Refining an antibody against a Tistrella DUF6916 protein

The target was a DUF6916 domain-containing protein from Tistrella, or possibly one domain of it. The site was a stretch of loop together with parts of the nearby strands.

Target sequence: MRSPLDLTADEFEAAAAHPFDIPSGEAGVLIERLTLRSVTRKPPLPTFDRERFSLFLDGSRTDIAIDGQEVLLSHETMGQMRLFMVPIGRNPDGTVRYQIVFS

Starting antibody Fv: VH: QVQLVQSGAEVKKPGASVKVSCKASGYIIIYYNTHWVRQAPGQGLEWMGWIKHSSGRTNYAQKVQGRVTMTADTSTSTAYMDLRSLRSDDTAVYYCAREFFRGELDVWGQGTTVTVSS VL: DIVMTQTPLSLSVTPGQPASISCKSSQSLLPSNGKIVLYWYLQKPGQPPQLLIYEVSNRFSGVPDRFSGSGSGTDFTLKISRVEAEDVGIYYCMQGTHKPPTFGQGTKVEIK

A model of the two together, with the target as the first chain:
């Protein structure tokens, strides 16, 4: 389990070629498969020694929209992480766009 | 197949309470919110409140605040609406509905008729 | 609470003719940081409501292209380009931009 404090924008950019999966708890069954579309960096704050950035991810299903909550993400090279993810829009193809904020 | 199936019709006297169930199938309820909407005979739709299944938080319409409790049992995929201190003007069809995104109510239960009469 | 006012309250239409339903809000539905949360529902006789249009103008899955939504600010419109027998029922607008969510009073559409 990766700590959110150790995750960097560069790691996510390097990992974008492979999906971020939300497992169902049942082997081989996924709640959603997310594609990382972009990483947006923000100016640093004087009181923070960590970078600030957002991830924008697209789901693959048209029959689910995950309400804002902490989700377990599994990625083939980054491993597992628990991150707070919110839906921010419905895409033209019916899939949902999500945001994860690192502040 | 995504669906919501509600409990059967109820006849109550003023001052009693009613608890309507709403069983979800075809989706995992902790990823969604459930709304309750009622419709008095010959009248329009009236929003009653929602429950956010991920946290258990609720938000109730002011008209029913203090008389309504919305709950859920995620192990049975069932949401509940408990309305207390019933009045004759609570006579209505009560619907549960799934919020897909930003208040979009995309799947509705069949409705539960509650009749309050002396 | 935001009041949603629909006009007309009742509409009798010859099959194949267009219909238009207005929905006006007591305050602007433009949010500070997002999209207008304005929906249209149809309640057919004896059925629960069903979603037609989400976020002002987007048709829900399976909704025929004769249905269209438009508007911004306080003024919104649902249009049916050619009314068919299966379109009979009560149409509701609903806003979710402001808490609490509120419905219009409904527009009953009948066939002449």
């Amino acid at each position: 389990m990766r700590s959110p404090l150790d995750l960097t924008a560069d790691e996510f950019e390097a990992a974008a070629a492979h999906p971020f999966d939300i497992p169902s708890g049942e082997a081989g069954v996924l709640i959603e498969r997310l594609t990382l579309r972009s990483v947006t960096r923000k100016p640093p704050l004087p009181t923070f020694d960590r970078e600030r950035f957002s991830l924008f991810l697209d789901g693959s299903r048209t029959d689910i929209a995950i309400d804002g909550q902490e989700v377990l993400l599994s990625h083939e090279t980054m491993g597992q992480m628990r991150l707070f993810m919110v839906p921010i829009g419905r895409n033209p193809d019916g899939t949902v766009r999500y945001q994860i904020v690192f502040s | 197949q995504v669906q919501l199936v509600q409990s059967g019709a109820e006849v109550k006297k003023p001052g009693a309470s009613v608890k309507v169930s709403c069983k979800a199938s075809g989706y995992i309820i902790i990823y969604y919110n459930t709304h309750w909407v009622r419709q008095a005979p010959g009248q329009g739709l009236e929003w009653m409140g929602w429950i956010k299944h991920s946290s258990g938080r609720t938000n109730y319409a002011q008209k029913v605040q203090g008389r309504v409790t919305m709950t859920a049992d995620t192990s049975t995929s069932t949401a509940y609406m408990d309305l207390r201190s019933l009045r004759s003007d609570d006579t209505a069809v009560y619907y549960c509905a799934r919020e897909f995104f930003r208040g979009e109510l995309d799947v509705w239960g069949q409705g539960t008729t509650v009749t309050v009469s002396s | 609470d935001i009041v949603m006012t629909q006009t007309p309250l009742s509409l009798s239409v010859t099959p194949g003719q267009p219909a238009s339903i207005s929905c006006k809000s007591s305050q602007s539905l433009l949010p500070s940081n997002g999209k207008i949360v304005l929906y249209w529902y149809l309640q057919k006789p004896g059925q629960p409501p069903q979603l037609l249009i989400y976020e002002v103008s987007n048709r829900f899955s399976g909704v025929p292209d004769r249905f269209s939504g438009s508007g911004s600010g306080t003024d919104f419109t649902l249009k049916i380009s050619r009314v068919e027998a299966e379109d009979v029922g009560i149409y509701y607008c609903m806003q979710g931009t402001h808490k609490p969510p509120t419905f219009g009073q409904g527009t009953k559409v009948e066939i002449k």

None of these antibodies was made or tested, so structures and outcomes alike were computed rather than measured. Numbering ran sequentially along each chain. The starting design could not be placed reliably on the target, so what its residues touched was unknown.

The first variant carried heavy I30→Q, trading a branched hydrophobic side chain in CDR-H1 for a polar amide. Against the starting design, it likely lost on binding. No dependable pose emerged to explain why.

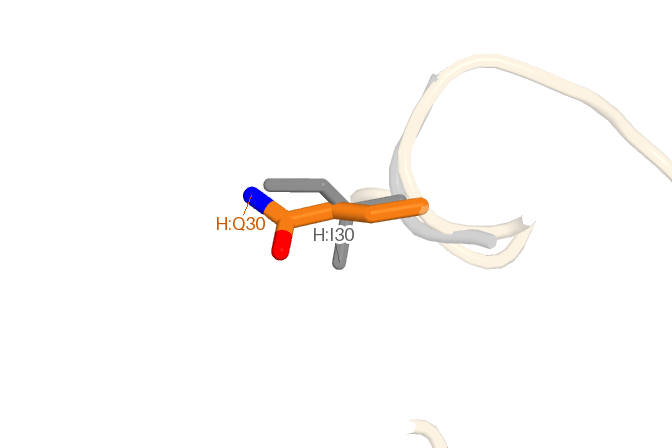
Heavy I30→Q, with the old side chain gray and the new one orange; target residues are blue in close-ups, but none is near enough to appear here. Here and below, any dashes link polar atoms that lie close in one sampled model; the text counts only contacts that most of the models share.

Light Y54→V replaced a framework aromatic ring with a small branched side chain. In this variant, the predicted hold on the target was weaker, and the antibody's placement stayed uncertain.

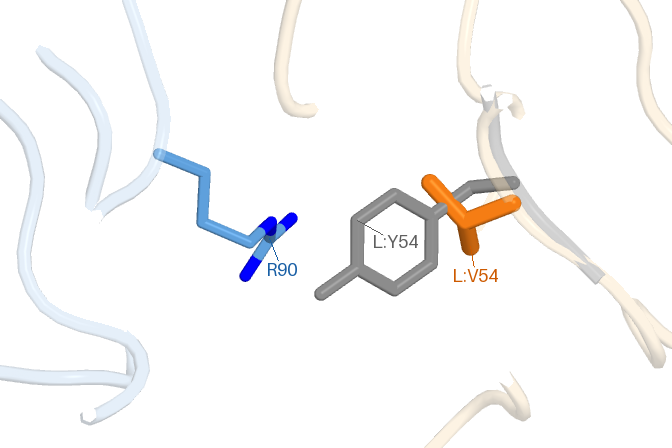
Light Y54→V, with target R90.

Heavy E104→D kept a negative charge in CDR-H3 but shortened its reach by one carbon. With this swap applied, contact with the target was expected to weaken. Reach may have mattered, though there were no reliable contacts to confirm it.

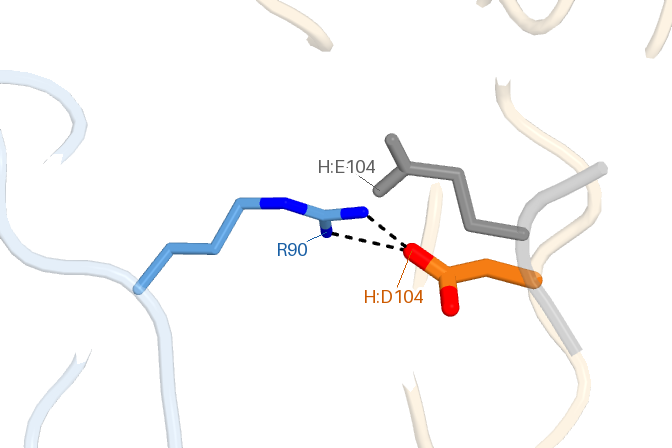
Heavy E104→D, with target R90.

Heavy R102→W exchanged a flexible, positive side chain in CDR-H3 for a bulky aromatic one. The variant was expected to bind more weakly than the starting design, for reasons the unsettled pose left open.

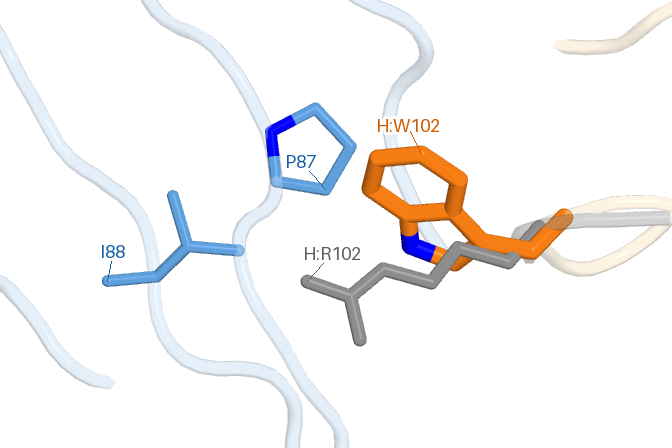
Heavy R102→W, with target P87 and I88.

Heavy I28→V and Y31→Q came together, trimming one CDR-H1 side chain and replacing another's ring with an amide. The pair likely lost to the starting design on binding, and neither swap could be blamed individually.

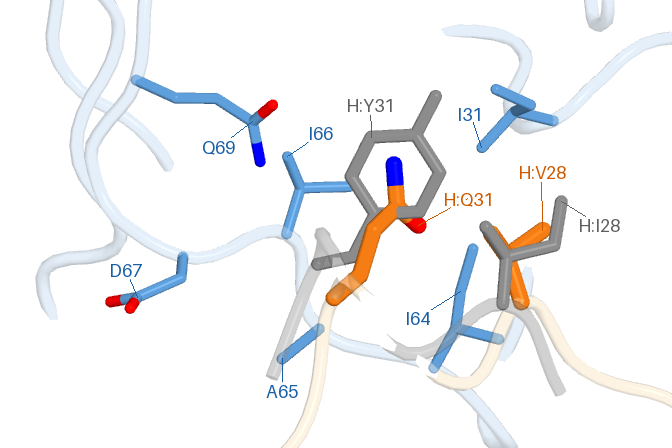
Heavy I28→V and Y31→Q, with target I31, I64 through D67, and Q69.

Heavy N33→D turned a neutral CDR-H1 amide into an acid of similar size. The modelled hold was weaker, again without a trustworthy pose.

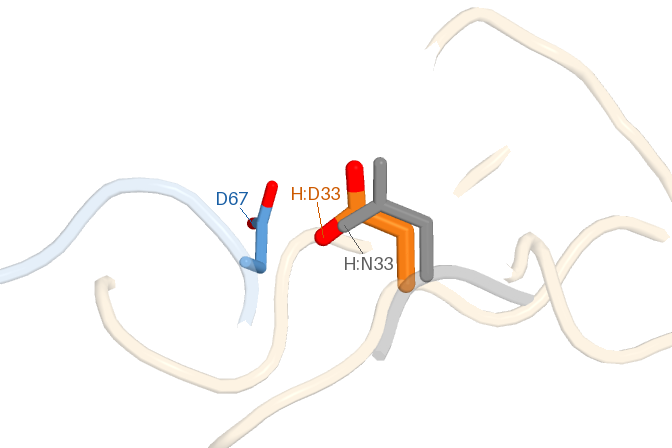
Heavy N33→D, with target D67.

Heavy K52→L removed a positive charge from CDR-H2 and left a hydrophobic side chain. Binding was predicted to weaken, and no clear interface formed to show why.

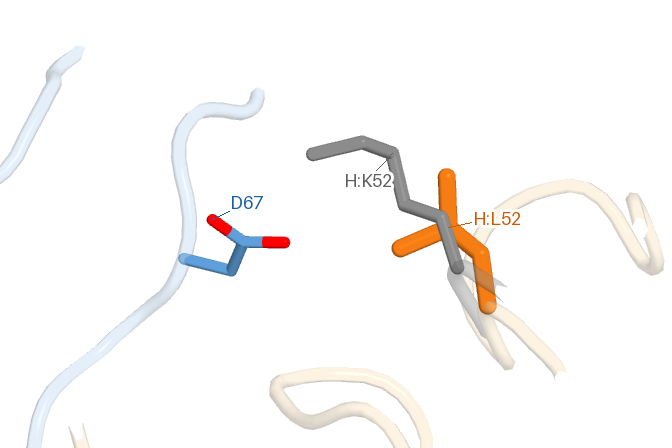
Heavy K52→L, with target D67.

Heavy Y32→W and F100→Y enlarged an aromatic side chain in CDR-H1 and added a hydroxyl to one in CDR-H3. This variant was expected to bind less tightly than the starting design, and its position on the target remained unresolved.

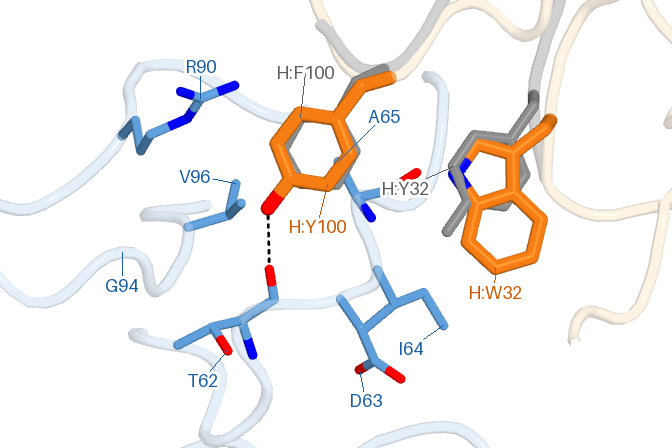
Heavy Y32→W and F100→Y, with target residues including T62 through A65 and R90.

Heavy N33→Y put a large ring in place of the small CDR-H1 amide. It likely lost on binding to the starting design. Bulk was a possible cause, but no firm pose showed a clash.

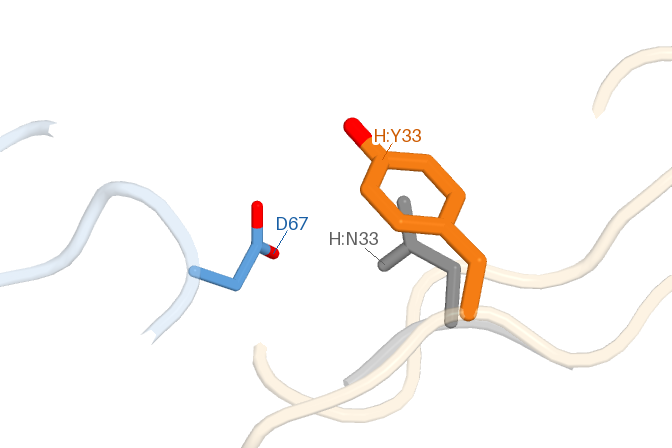
Heavy N33→Y, with target D67.

Heavy E104→A cut the CDR-H3 acid back to a methyl group. The computed hold was weaker, leaving the starting design as the best design so far. There were still no contacts to interpret, but the aspartate and alanine results together suggested a preference for a long acidic side chain.

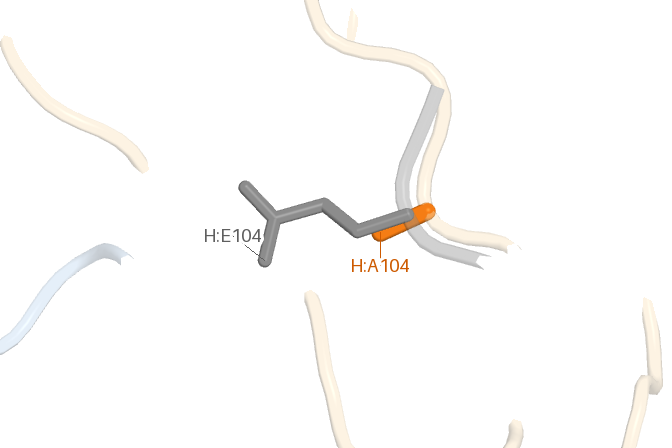
Heavy E104→A, with the old binder overlaid on the new pose and no target residue near enough to draw.

Heavy F100→Y was then made alone, adding a hydroxyl to a CDR-H3 ring whose partners were unknown. Contact with the target was predicted to strengthen greatly, and this became the best design so far. The antibody now had a well-defined pose. Heavy Y100 lay against target D63, I64, A65 and R90 and hydrogen-bonded to the backbone of target T62 and I64. Loops often leave backbone groups free to pair, so these bonds plausibly helped settle this particular design. The result also pointed to heavy W32 as the liability in the earlier pair: one swap can mask another's benefit.

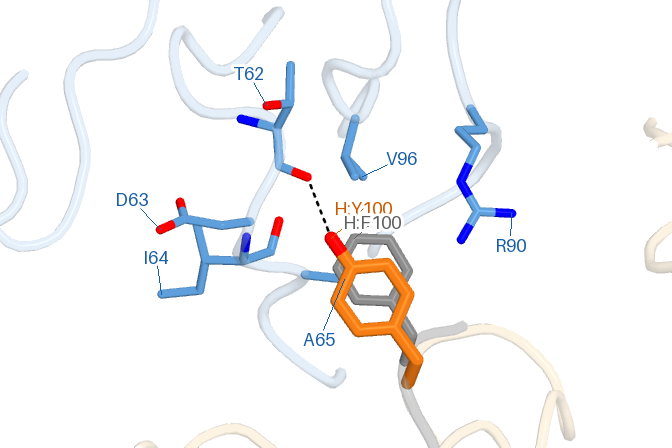
Heavy F100→Y, with target T62 through A65, R90 and V96.

With heavy Y100 carried forward, heavy N33→S shortened a CDR-H1 residue that only grazed target D67. The variant was expected to bind more tightly and became the best design so far. Heavy S33 hydrogen-bonded to target D67. Elsewhere, heavy Y31 gained packing against target I64, and heavy K52 gained a hydrogen bond to the backbone of target G68. A small neutral donor probably fitted beside the target's acid and let its neighbors settle. That reading also suited the earlier swaps here, since aspartate could repel the acid and tyrosine could crowd it.

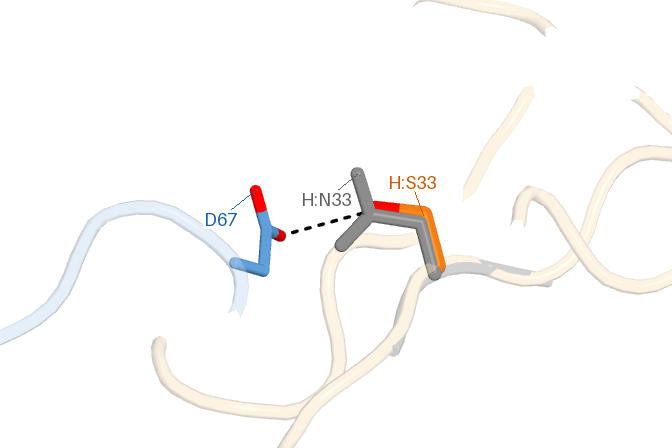
Heavy N33→S, with target D67.

Heavy K52→N replaced the CDR-H2 lysine that rested against target D67 and bonded to the backbone of target G68. The predicted hold was far weaker than in the best design so far, and the pose became unreliable. Like leucine before it, asparagine was shorter and uncharged, suggesting that this acidic part of the loop favored lysine's reach, its charge, or both.

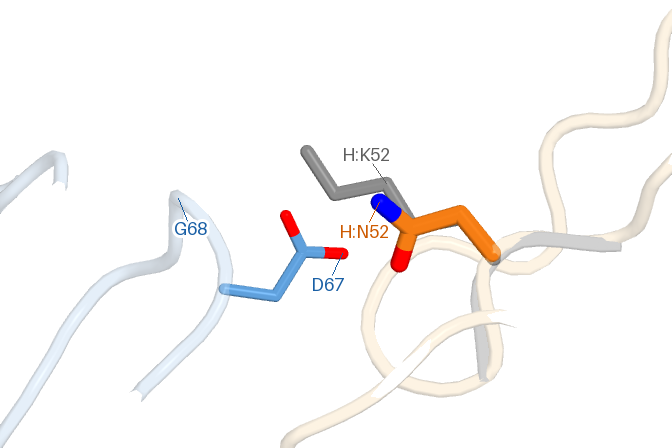
Heavy K52→N, overlaid on the earlier design's pose, with target D67 and G68.

Heavy S33→K and Y100→G changed both the serine bonded to target D67 and the ring that engaged target T62 through A65 and R90. With both applied, binding was predicted to weaken sharply, and the antibody could no longer be placed with confidence. Glycine offered no side chain for packing, and lysine may have been too long despite its complementary charge, but their effects could not be separated.

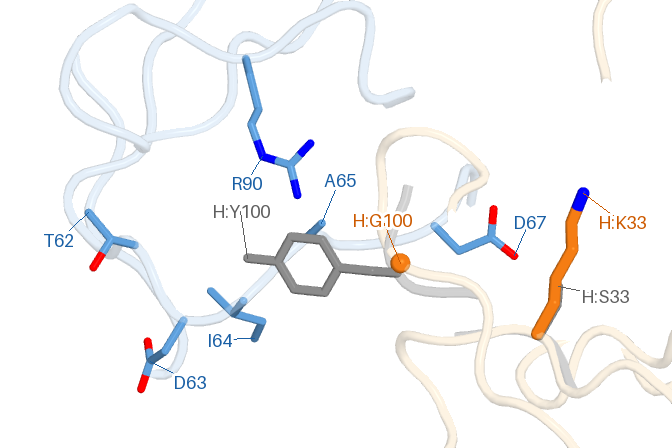
Heavy S33→K and Y100→G, overlaid on the earlier design's pose, with target T62 through A65, D67 and R90.

Heavy Y32→F and Y100→F each removed a hydroxyl. Heavy Y32 had hydrogen-bonded to the backbone of target A65, and heavy Y100 to that of target T62 and I64. The variant was expected to bind more tightly than the best design so far, and took its place. Those bonds disappeared, but heavy F32 packed against target I64, while heavy F100 kept the ring's contacts with target D63, I64, A65 and R90. Heavy Y31 gained packing with target Q69, and heavy R102 lost its packing with target I88.

Neither swap could take sole credit, and the contacts did not fully explain the gain. A buried hydroxyl must give up its bonds to water, so its net benefit can be small. Perhaps, with heavy S33 and F32 present, packing alone sufficed at heavy position 100.

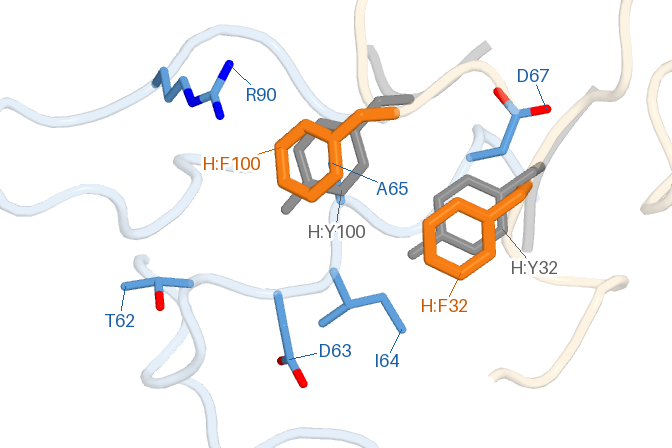
Heavy Y32→F and Y100→F, with target T62 through A65, D67 and R90.

Heavy R57→A and F100→N removed a CDR-H2 arginine that had no lasting target contact and the ring lying against target D63, I64, A65 and R90. Against the best design so far, the pair likely lost heavily on binding, and no dependable pose remained. Losing the ring was the more obvious explanation, although an indirect role for the arginine could not be excluded.

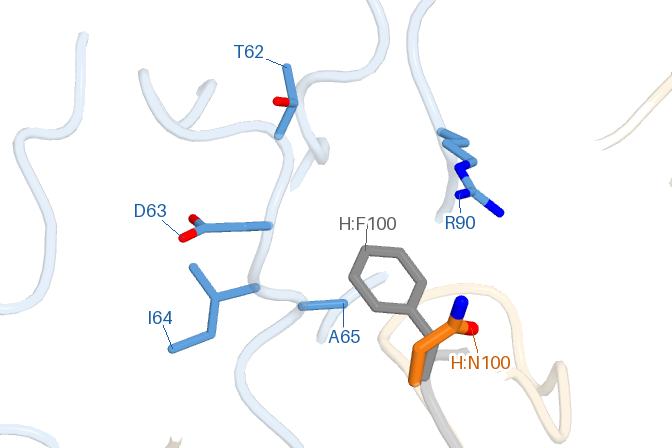
Heavy F100→N, overlaid on the earlier design's pose, with target T62 through A65 and R90.

The best design overall carried heavy Y32→F and N33→S, with heavy position 100 back at its original phenylalanine. It had a confidently modelled interface and was predicted to bind far better than the starting design.

Final sequence: VH: QVQLVQSGAEVKKPGASVKVSCKASGYIIIYFSTHWVRQAPGQGLEWMGWIKHSSGRTNYAQKVQGRVTMTADTSTSTAYMDLRSLRSDDTAVYYCAREFFRGELDVWGQGTTVTVSS VL: DIVMTQTPLSLSVTPGQPASISCKSSQSLLPSNGKIVLYWYLQKPGQPPQLLIYEVSNRFSGVPDRFSGSGSGTDFTLKISRVEAEDVGIYYCMQGTHKPPTFGQGTKVEIK

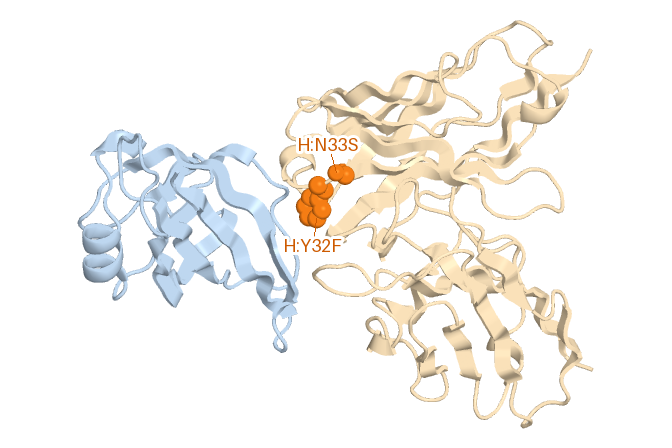
The whole final complex, with the target pale blue, the binder pale orange, and the side chains that differ from the start as orange spheres.

Taken together, the predictions favored aromatic packing around the target loop's hydrophobic residues. Heavy Y31 lay against target I31, I64, I66 and Q69, heavy F32 against target I64, and heavy F100 against target D63 through A65 and R90. Heavy F101 spanned target A65 and the strand from P87 through G89. Either tyrosine or phenylalanine could serve at heavy position 100, depending on the accompanying residues.

They also favored well-sized partners for the target's charges. Target D67 took a hydrogen bond from the small heavy S33, a salt bridge from the long heavy K52, and a backbone-to-backbone bond with heavy Y31. Target R90 formed a salt bridge with heavy E104 and packed against light Y54, while heavy R102 hydrogen-bonded to the backbone of target I88. These final contacts offered plausible, though unproven, reasons for several early losses.

The predictions argued against acid or bulk at heavy position 33, tryptophan at heavy positions 32 and 102, glutamine at heavy position 30, and shortening heavy K52, heavy E104 or light Y54. Removing the rings at heavy positions 31 and 100 also looked unfavorable, although that evidence came only from paired swaps.